Student: The target is a DUF4258 domain-containing protein from unclassified candidate division KSB1.

Target sequence: MAPVPEKILWLVSRGYIEFSGKGYKQLFAGPYDEDDVKNAILFGQVVKKERDETKVAKHKYTIIGPAQNGVSLYCCGKIRKKISGEEYFIITFHDDKS

Starting minibinder: DEEEKDEQLFELLIEHLKKMAKKFGKSFILRLVAALISGDDAVVEAVARGAPPAAAEYARRMWRKMKRTRRLRELRRKLKLRGLRELQ

The two are predicted to dock like this:
Amino acid sequence: MAPVPEKILWLVSRGYIEFSGKGYKQLFAGPYDEDDVKNAILFGQVVKKERDETKVAKHKYTIIGPAQNGVSLYCCGKIRKKISGEEYFIITFHDDKS
Amino acid sequence: DEEEKDEQLFELLIEHLKKMAKKFGKSFILRLVAALISGDDAVVEAVARGAPPAAAEYARRMWRKMKRTRRLRELRRKLKLRGLRELQ
Repeated sequence: MAPVPEKILWLVSRGYIEFSGKGYKQLFAGPYDEDDVKNAILFGQVVKKERDETKVAKHKYTIIGPAQNGVSLYCCGKIRKKISGEEYFIITFHDDKS
Repeated sequence: DEEEKDEQLFELLIEHLKKMAKKFGKSFILRLVAALISGDDAVVEAVARGAPPAAAEYARRMWRKMKRTRRLRELRRKLKLRGLRELQ
């Protein structure tokens, strides 16, 4: 368990967050919205850090933290660079049932 | 390409709404979509108040997501132009 990197916290707190197609399906179908995912990242912890296989010095982060109602969310994402700037890109998220 | 990404997201939304039409009834979902297009809290609440509890909860949750998710707010224009036709 490690703290969320400051850069990820900065991106998410500033609203530089985006979702994959799978992430949008989860937003449509589930009870949690973008604010819940943000809260989970801002108040969560990194439980896994993986190298992105195709890109040197790039990482995927598995973050577990609370939704606004306190339920633990699992959030997998990465920092993504675009022409417009950097964003935190959510690959998938769901409740973290243990 | 932002236009292609927006089109893909719109198709995901339509597919989701078709699933909800099977669950809550097509007439209800069409009324909800019309209310979402209006962008008016009172119109959405009127649709929710006229529905059974589970459908009402869905309507209120969907409206909250439409207001709070930037990309979904941007899709309202596409819903207005195409959404009711594609849900028929």

All structures and changes in binding here are computed predictions, with no measurement to confirm them.

The first step edits the binder with R61→H/R64→Q/R68→L. What happens?

Tutor: R61 rests against target P31, R64 forms a salt bridge with target D33, and R68 bridges to both D33 and D35. Replacing them is predicted to destabilize the complex, so the starting design remains the parent sequence. No reliable pose emerges, but losing positive charge opposite an acidic patch is a plausible cause.

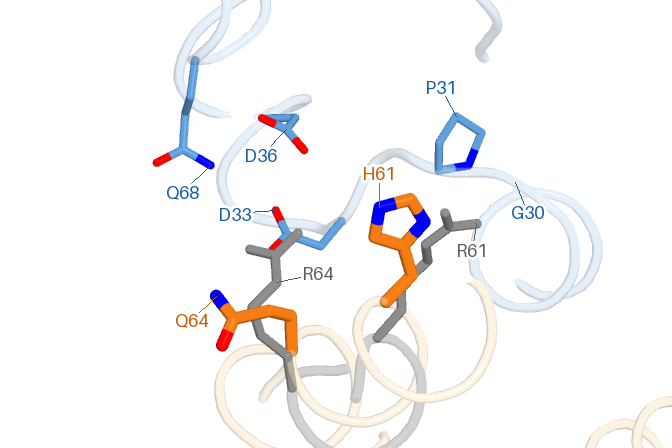
R61→H and R64→Q near target P31, D33 and D36, with old side chains gray, new ones orange and target residues blue. These views use one predicted model apiece and draw its polar contacts as dashes; the text follows the consensus of the predictions, so the two can differ.

Student: What about E2→L?

Tutor: E2 pairs with target K82. Predicted stability stays about the same, and the edit is not kept. Leucine makes no lasting contact, suggesting that this salt bridge contributes little.

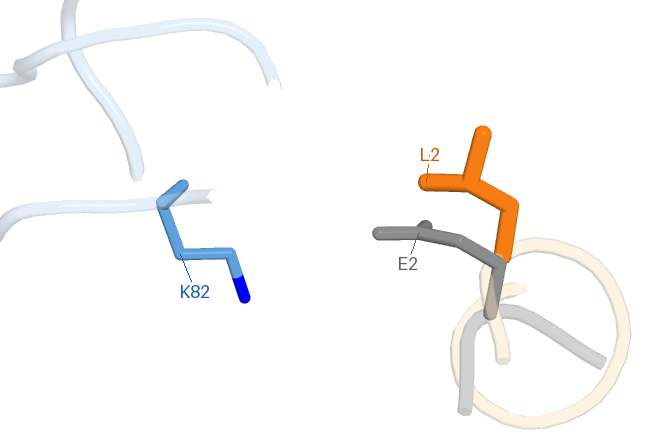
E2→L beside target K82.

Student: And H16→M?

Tutor: H16 lies against target F28. Methionine is predicted to destabilize the complex. Its placement is uncertain, though histidine's ring may suit that aromatic neighbor better than a flexible chain does.

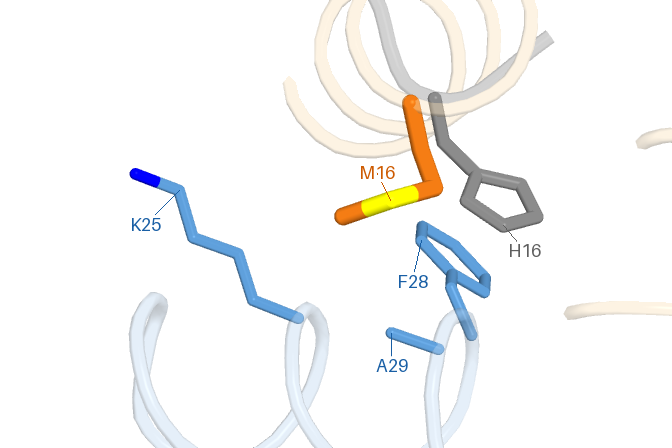
H16→M with target K25, F28 and A29.

Student: How does R61→F/R71→L fare?

Tutor: R61 touches target P31, while R71 bridges to target E18, leans on Y24 and sits near the like charge of K82. The pair is predicted to destabilize the complex. Losing the attraction to E18 could matter, but there is no dependable pose and neither edit is isolated.

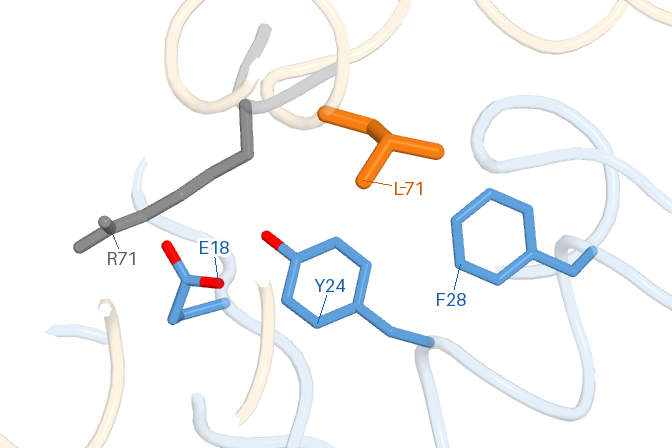
R71→L with target E18, Y24 and F28.

Student: What does L12→I/R68→S do?

Tutor: L12, in the binder's first helix, touches target G21 and K25. R68, in the fourth, bridges to target D33 and D35. This step is predicted to stabilize the complex greatly, and the variant becomes the parent sequence. I12 keeps leucine's contacts and adds target F28, while S68 only grazes the aspartates. Binder K5 also gains contact with target E18 and Y24 and a hydrogen bond to the F19 backbone. Isoleucine's branching may fit better, or serine may relieve crowding, but their effects cannot be separated.

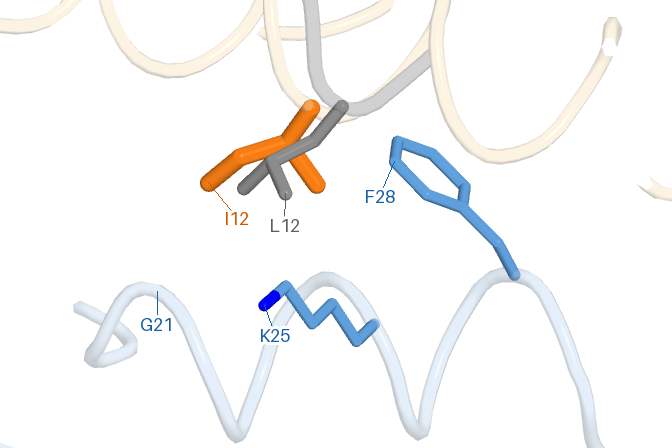
L12→I with target G21, K25 and F28.

Student: What comes of L36→F/T69→L/E86→A?

Tutor: L36 and E86 have no regular partner on the target, and T69, in a loop, brushes target Y24 and E34. A large stabilization is predicted, so all three edits join the parent sequence. L69 now presses against target F28, whereas F36 and A86 still make no lasting contact. Covering that ring with a nonpolar side chain is an attractive explanation, though the other two edits might act through the binder's fold.

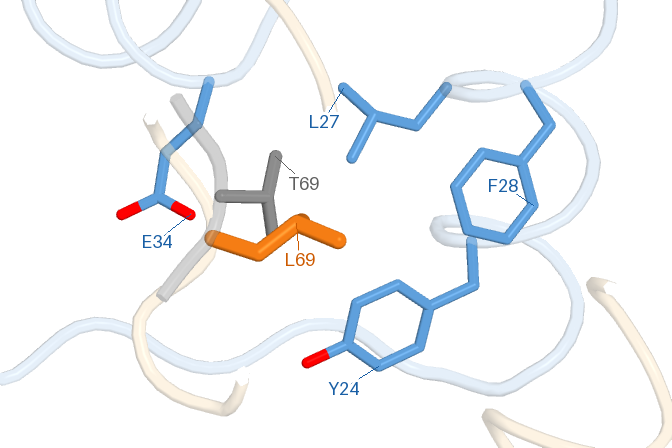
T69→L with target Y24, L27, F28 and E34.

Student: And E2→Q/Q8→I/E15→D?

Tutor: E2 pairs with target K82, while Q8 and E15 skim target G21 and K25, respectively. Together the edits are predicted to destabilize the complex sharply. None of the new residues holds a contact, and binder K5 loses target E18 and F19. The first helix may sit less well, with no single edit clearly responsible.

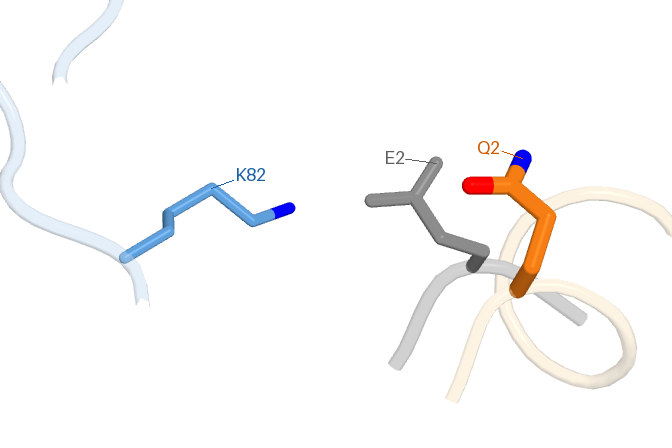
E2→Q beside target K82.

Student: What about K5→N/S68→E?

Tutor: K5 lies against target E18 and hydrogen-bonds to the F19 backbone. S68 lightly touches target D33, E34 and D35. The prediction is a much less stable complex. N5 has no lasting contact, E68 puts negative charge beside the two aspartates, and the pose shifts. Repulsion and the lost hydrogen bond probably both contribute.

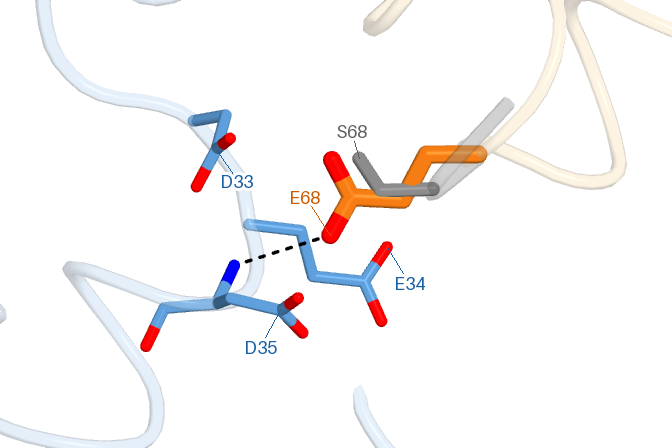
S68→E facing target D33, E34 and D35.

Student: How does M62→Q turn out?

Tutor: M62, in the fourth helix, rests on target F28. Glutamine is predicted to stabilize the complex and enters the parent sequence. It hydrogen-bonds to the F28 backbone, as binder H16 now does too. Binder K65 gains contact with F28, and binder R61 regains target P31. The amide seems to satisfy a backbone group that methionine could only cover.

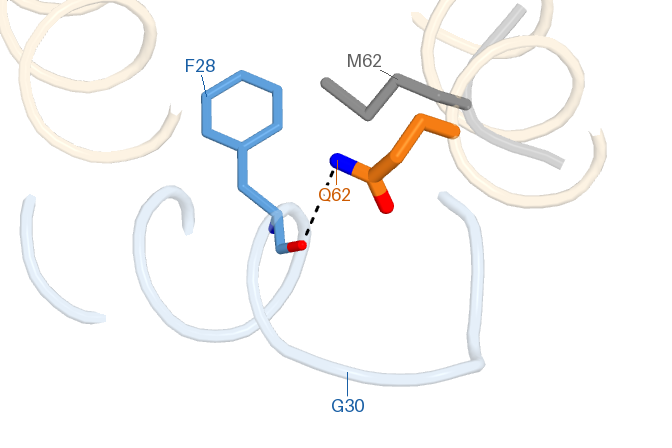
M62→Q with target F28 and G30.

Student: What happens with I12→Y?

Tutor: I12 now sits among target G21, Y24, K25 and F28. Tyrosine is predicted to destabilize the complex strongly. It keeps those contacts except Y24, while binder K5 loses target E18 and F19 and lies near the positive R80 and K82. The ring is probably too bulky for the helix to settle as before.

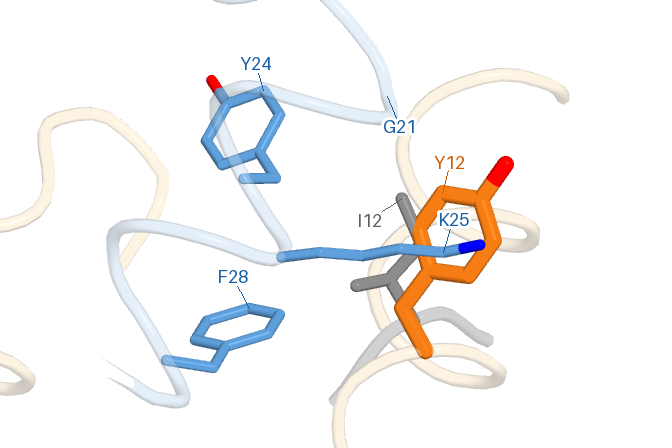
I12→Y among target G21, Y24, K25 and F28.

Student: And L69→Q?

Tutor: L69 leans on target F28. This edit alone is predicted to cause a large destabilization. No trustworthy pose results, but glutamine is polar and of similar size, which suggests that leucine's nonpolar character matters.

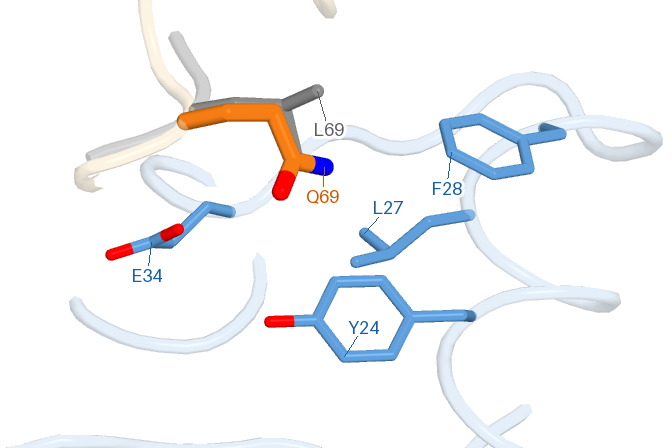
L69→Q with target Y24, L27, F28 and E34.

Student: What does L69→R/R71→K do?

Tutor: L69 covers target F28, and R71 bridges to target E18 near K82. The complex is predicted to be far less stable. R69 forms salt bridges with target E18 and E34, touches F19 and hydrogen-bonds to Y24, while K71 hardly reaches E18. The new polar contacts apparently cannot replace what is lost, perhaps because charged groups must shed water to make them.

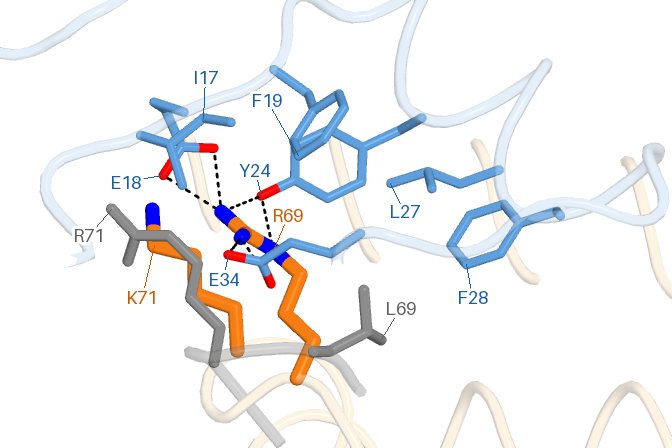
L69→R/R71→K with target E18, F19, Y24, F28 and E34.

Student: How about I12→Y/H16→T?

Tutor: I12 contacts target G21, Y24, K25 and F28, and H16 both touches F28 and bonds to its backbone. Strong destabilization is predicted, with no settled pose. Tyrosine is already costly alone, so threonine's share is unknown.

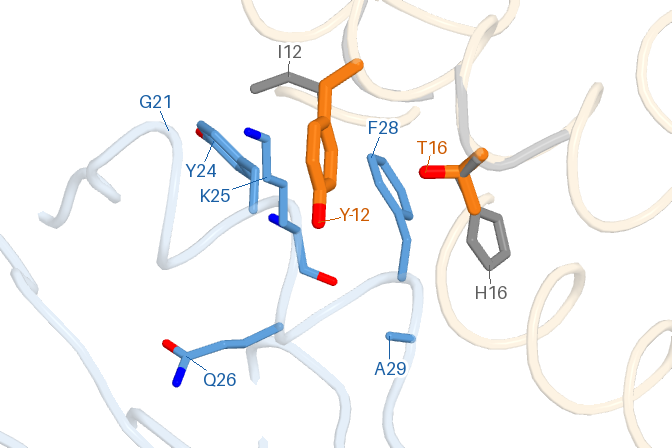
I12→Y/H16→T laid onto the parent sequence's pose, near target G21, Y24, K25 and F28.

Student: And R70→Q?

Tutor: R70, in the loop, bridges to target E18 and hydrogen-bonds to the I17 backbone. The edit leaves predicted stability essentially unchanged and is not carried forward. Q70 keeps the backbone bond and adds a hydrogen bond to target E34, so the charge looks dispensable when other polar contacts take its place.

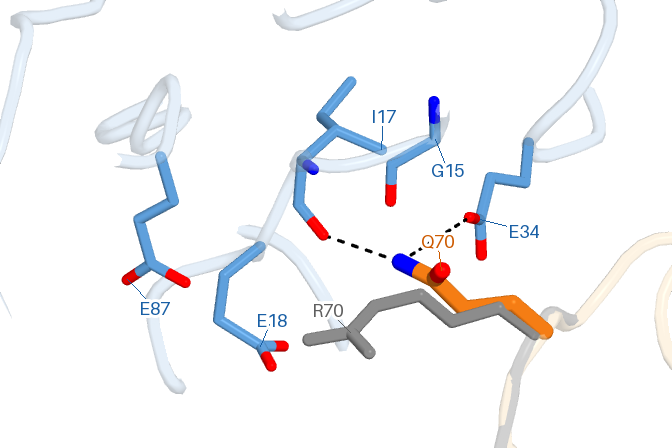
R70→Q with target I17, E18 and E34.

Student: What follows from Q8→R/I12→F/L69→N?

Tutor: Q8 grazes target G21, I12 fits among target G21, Y24, K25 and F28, and L69 also meets F28. The step is predicted to destabilize the complex severely. R8 finds no regular partner, F12 touches target K25 and A29, and N69 hydrogen-bonds to target E34. Binder positions 9, 12 and 69 all lose F28, which likely explains much of the cost.

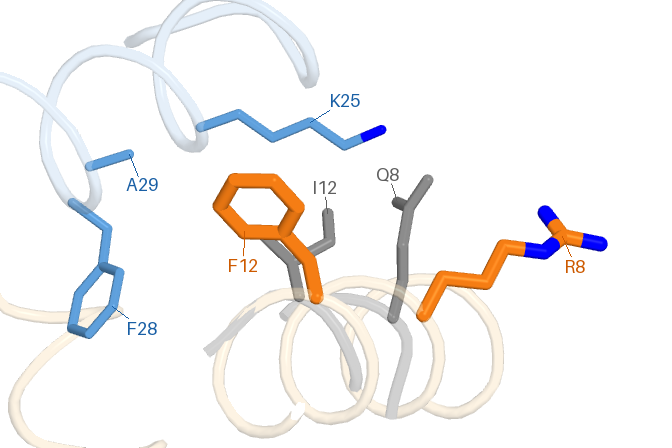
I12→F and Q8→R near target K25, F28 and A29, with the old binder laid onto the new pose.

Student: What about Q8→G/L13→A/L69→G?

Tutor: Q8 brushes target G21, and both leucines touch target F28. A large loss of stability is predicted, and the binder cannot be placed reliably. The smaller residues presumably leave F28 uncovered, and glycine may also loosen the first helix.

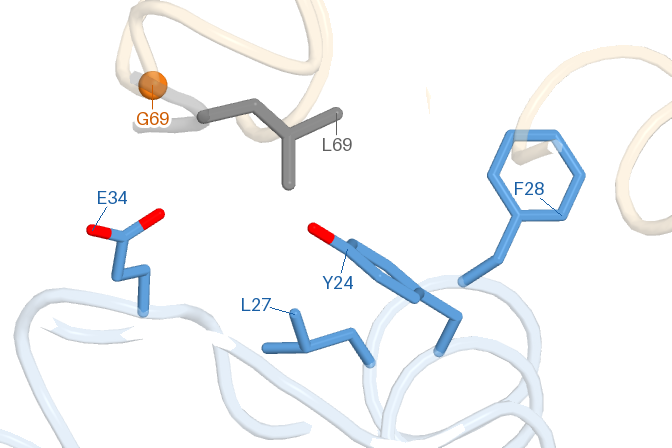
L69→G with target Y24, L27, F28 and E34.

Student: How does E2→L/L13→H fare?

Tutor: E2 pairs with target K82, and L13 lies against target F28. These edits are predicted to destabilize the complex greatly. L2 has no lasting contact and H13 still touches F28, so the contacts alone explain little. Since E2→L makes little difference in the starting design, suspicion falls on placing polar histidine in a nonpolar cluster.

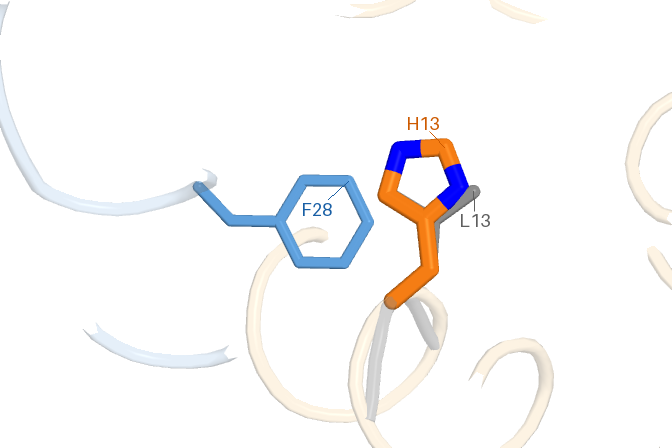
L13→H beside target F28.

Student: And I12→F/R64→N?

Tutor: I12 meets target G21, Y24, K25 and F28, while R64 bridges to target D33. The predicted destabilization is large. Without a dependable pose, crowding by the ring and loss of the salt bridge both remain possible causes.

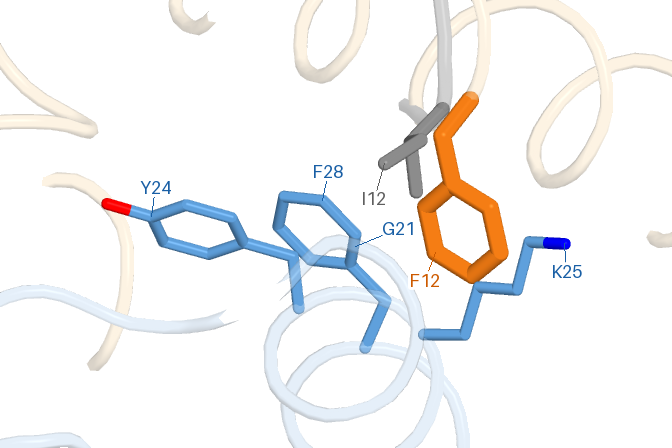
I12→F laid onto the parent sequence's pose, among target G21, Y24, K25 and F28.

Student: What does D1→P/L9→N/R70→Q do?

Tutor: D1 pairs with target K82, L9 touches target Y24 and F28, and R70 engages target I17 and E18. The combination is predicted to destabilize the complex heavily, and its pose is unresolved. R70→Q alone changes little, so losing the nonpolar L9 is a likely cause, although proline may contribute.

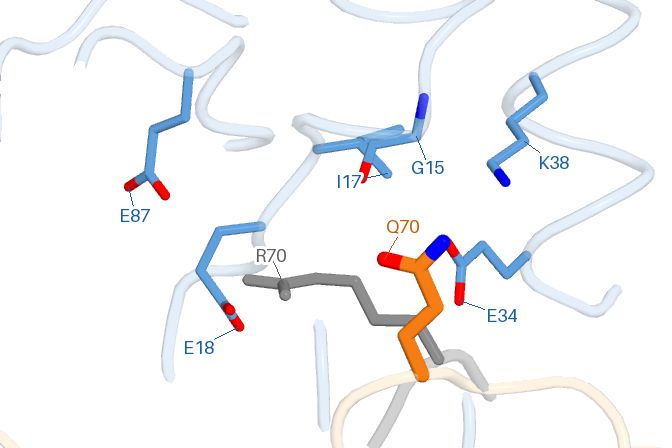
R70→Q with target I17, E18, E34 and K38.

Student: Which design is best overall?

Tutor: It is the parent sequence carrying L12→I/L36→F/M62→Q/R68→S/T69→L/E86→A, predicted to form a far more stable complex than the starting design.

Final sequence: DEEEKDEQLFEILIEHLKKMAKKFGKSFILRLVAAFISGDDAVVEAVARGAPPAAAEYARRQWRKMKSLRRLRELRRKLKLRGLRALQ

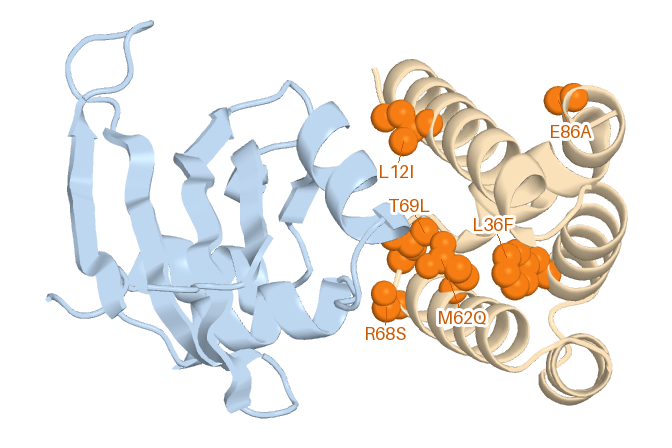
The whole final complex, with the target pale blue, the binder pale orange and side chains that differ from the start as orange spheres.

Student: So what does this target want from a binder?

Tutor: The predictions favor a snug nonpolar surface around target F28 and nearby Y24, built from binder L9, I12, L13 and L69. Single edits support I12 and L69, while the evidence for L9 and L13 comes from combinations. Beside that cluster they favor binder H16 and Q62, which hydrogen-bond to the F28 backbone.

At the rim, the favored design sets binder K5 against target E18 and F19, binder R71 against E18, and binder K65 along the target backbone at L27, F28 and G30. Binder R64 and a small, neutral S68 face the acidic stretch from target D33 to D35. None of these rim positions is tested alone, and the charges at binder positions 2 and 70 appear optional.

The predictions argue against aromatic bulk at binder position 12, polar or tiny residues at 9, 13 and 69, and negative charge at 68. They also favor keeping target F28 covered over trading that packing for extra salt bridges.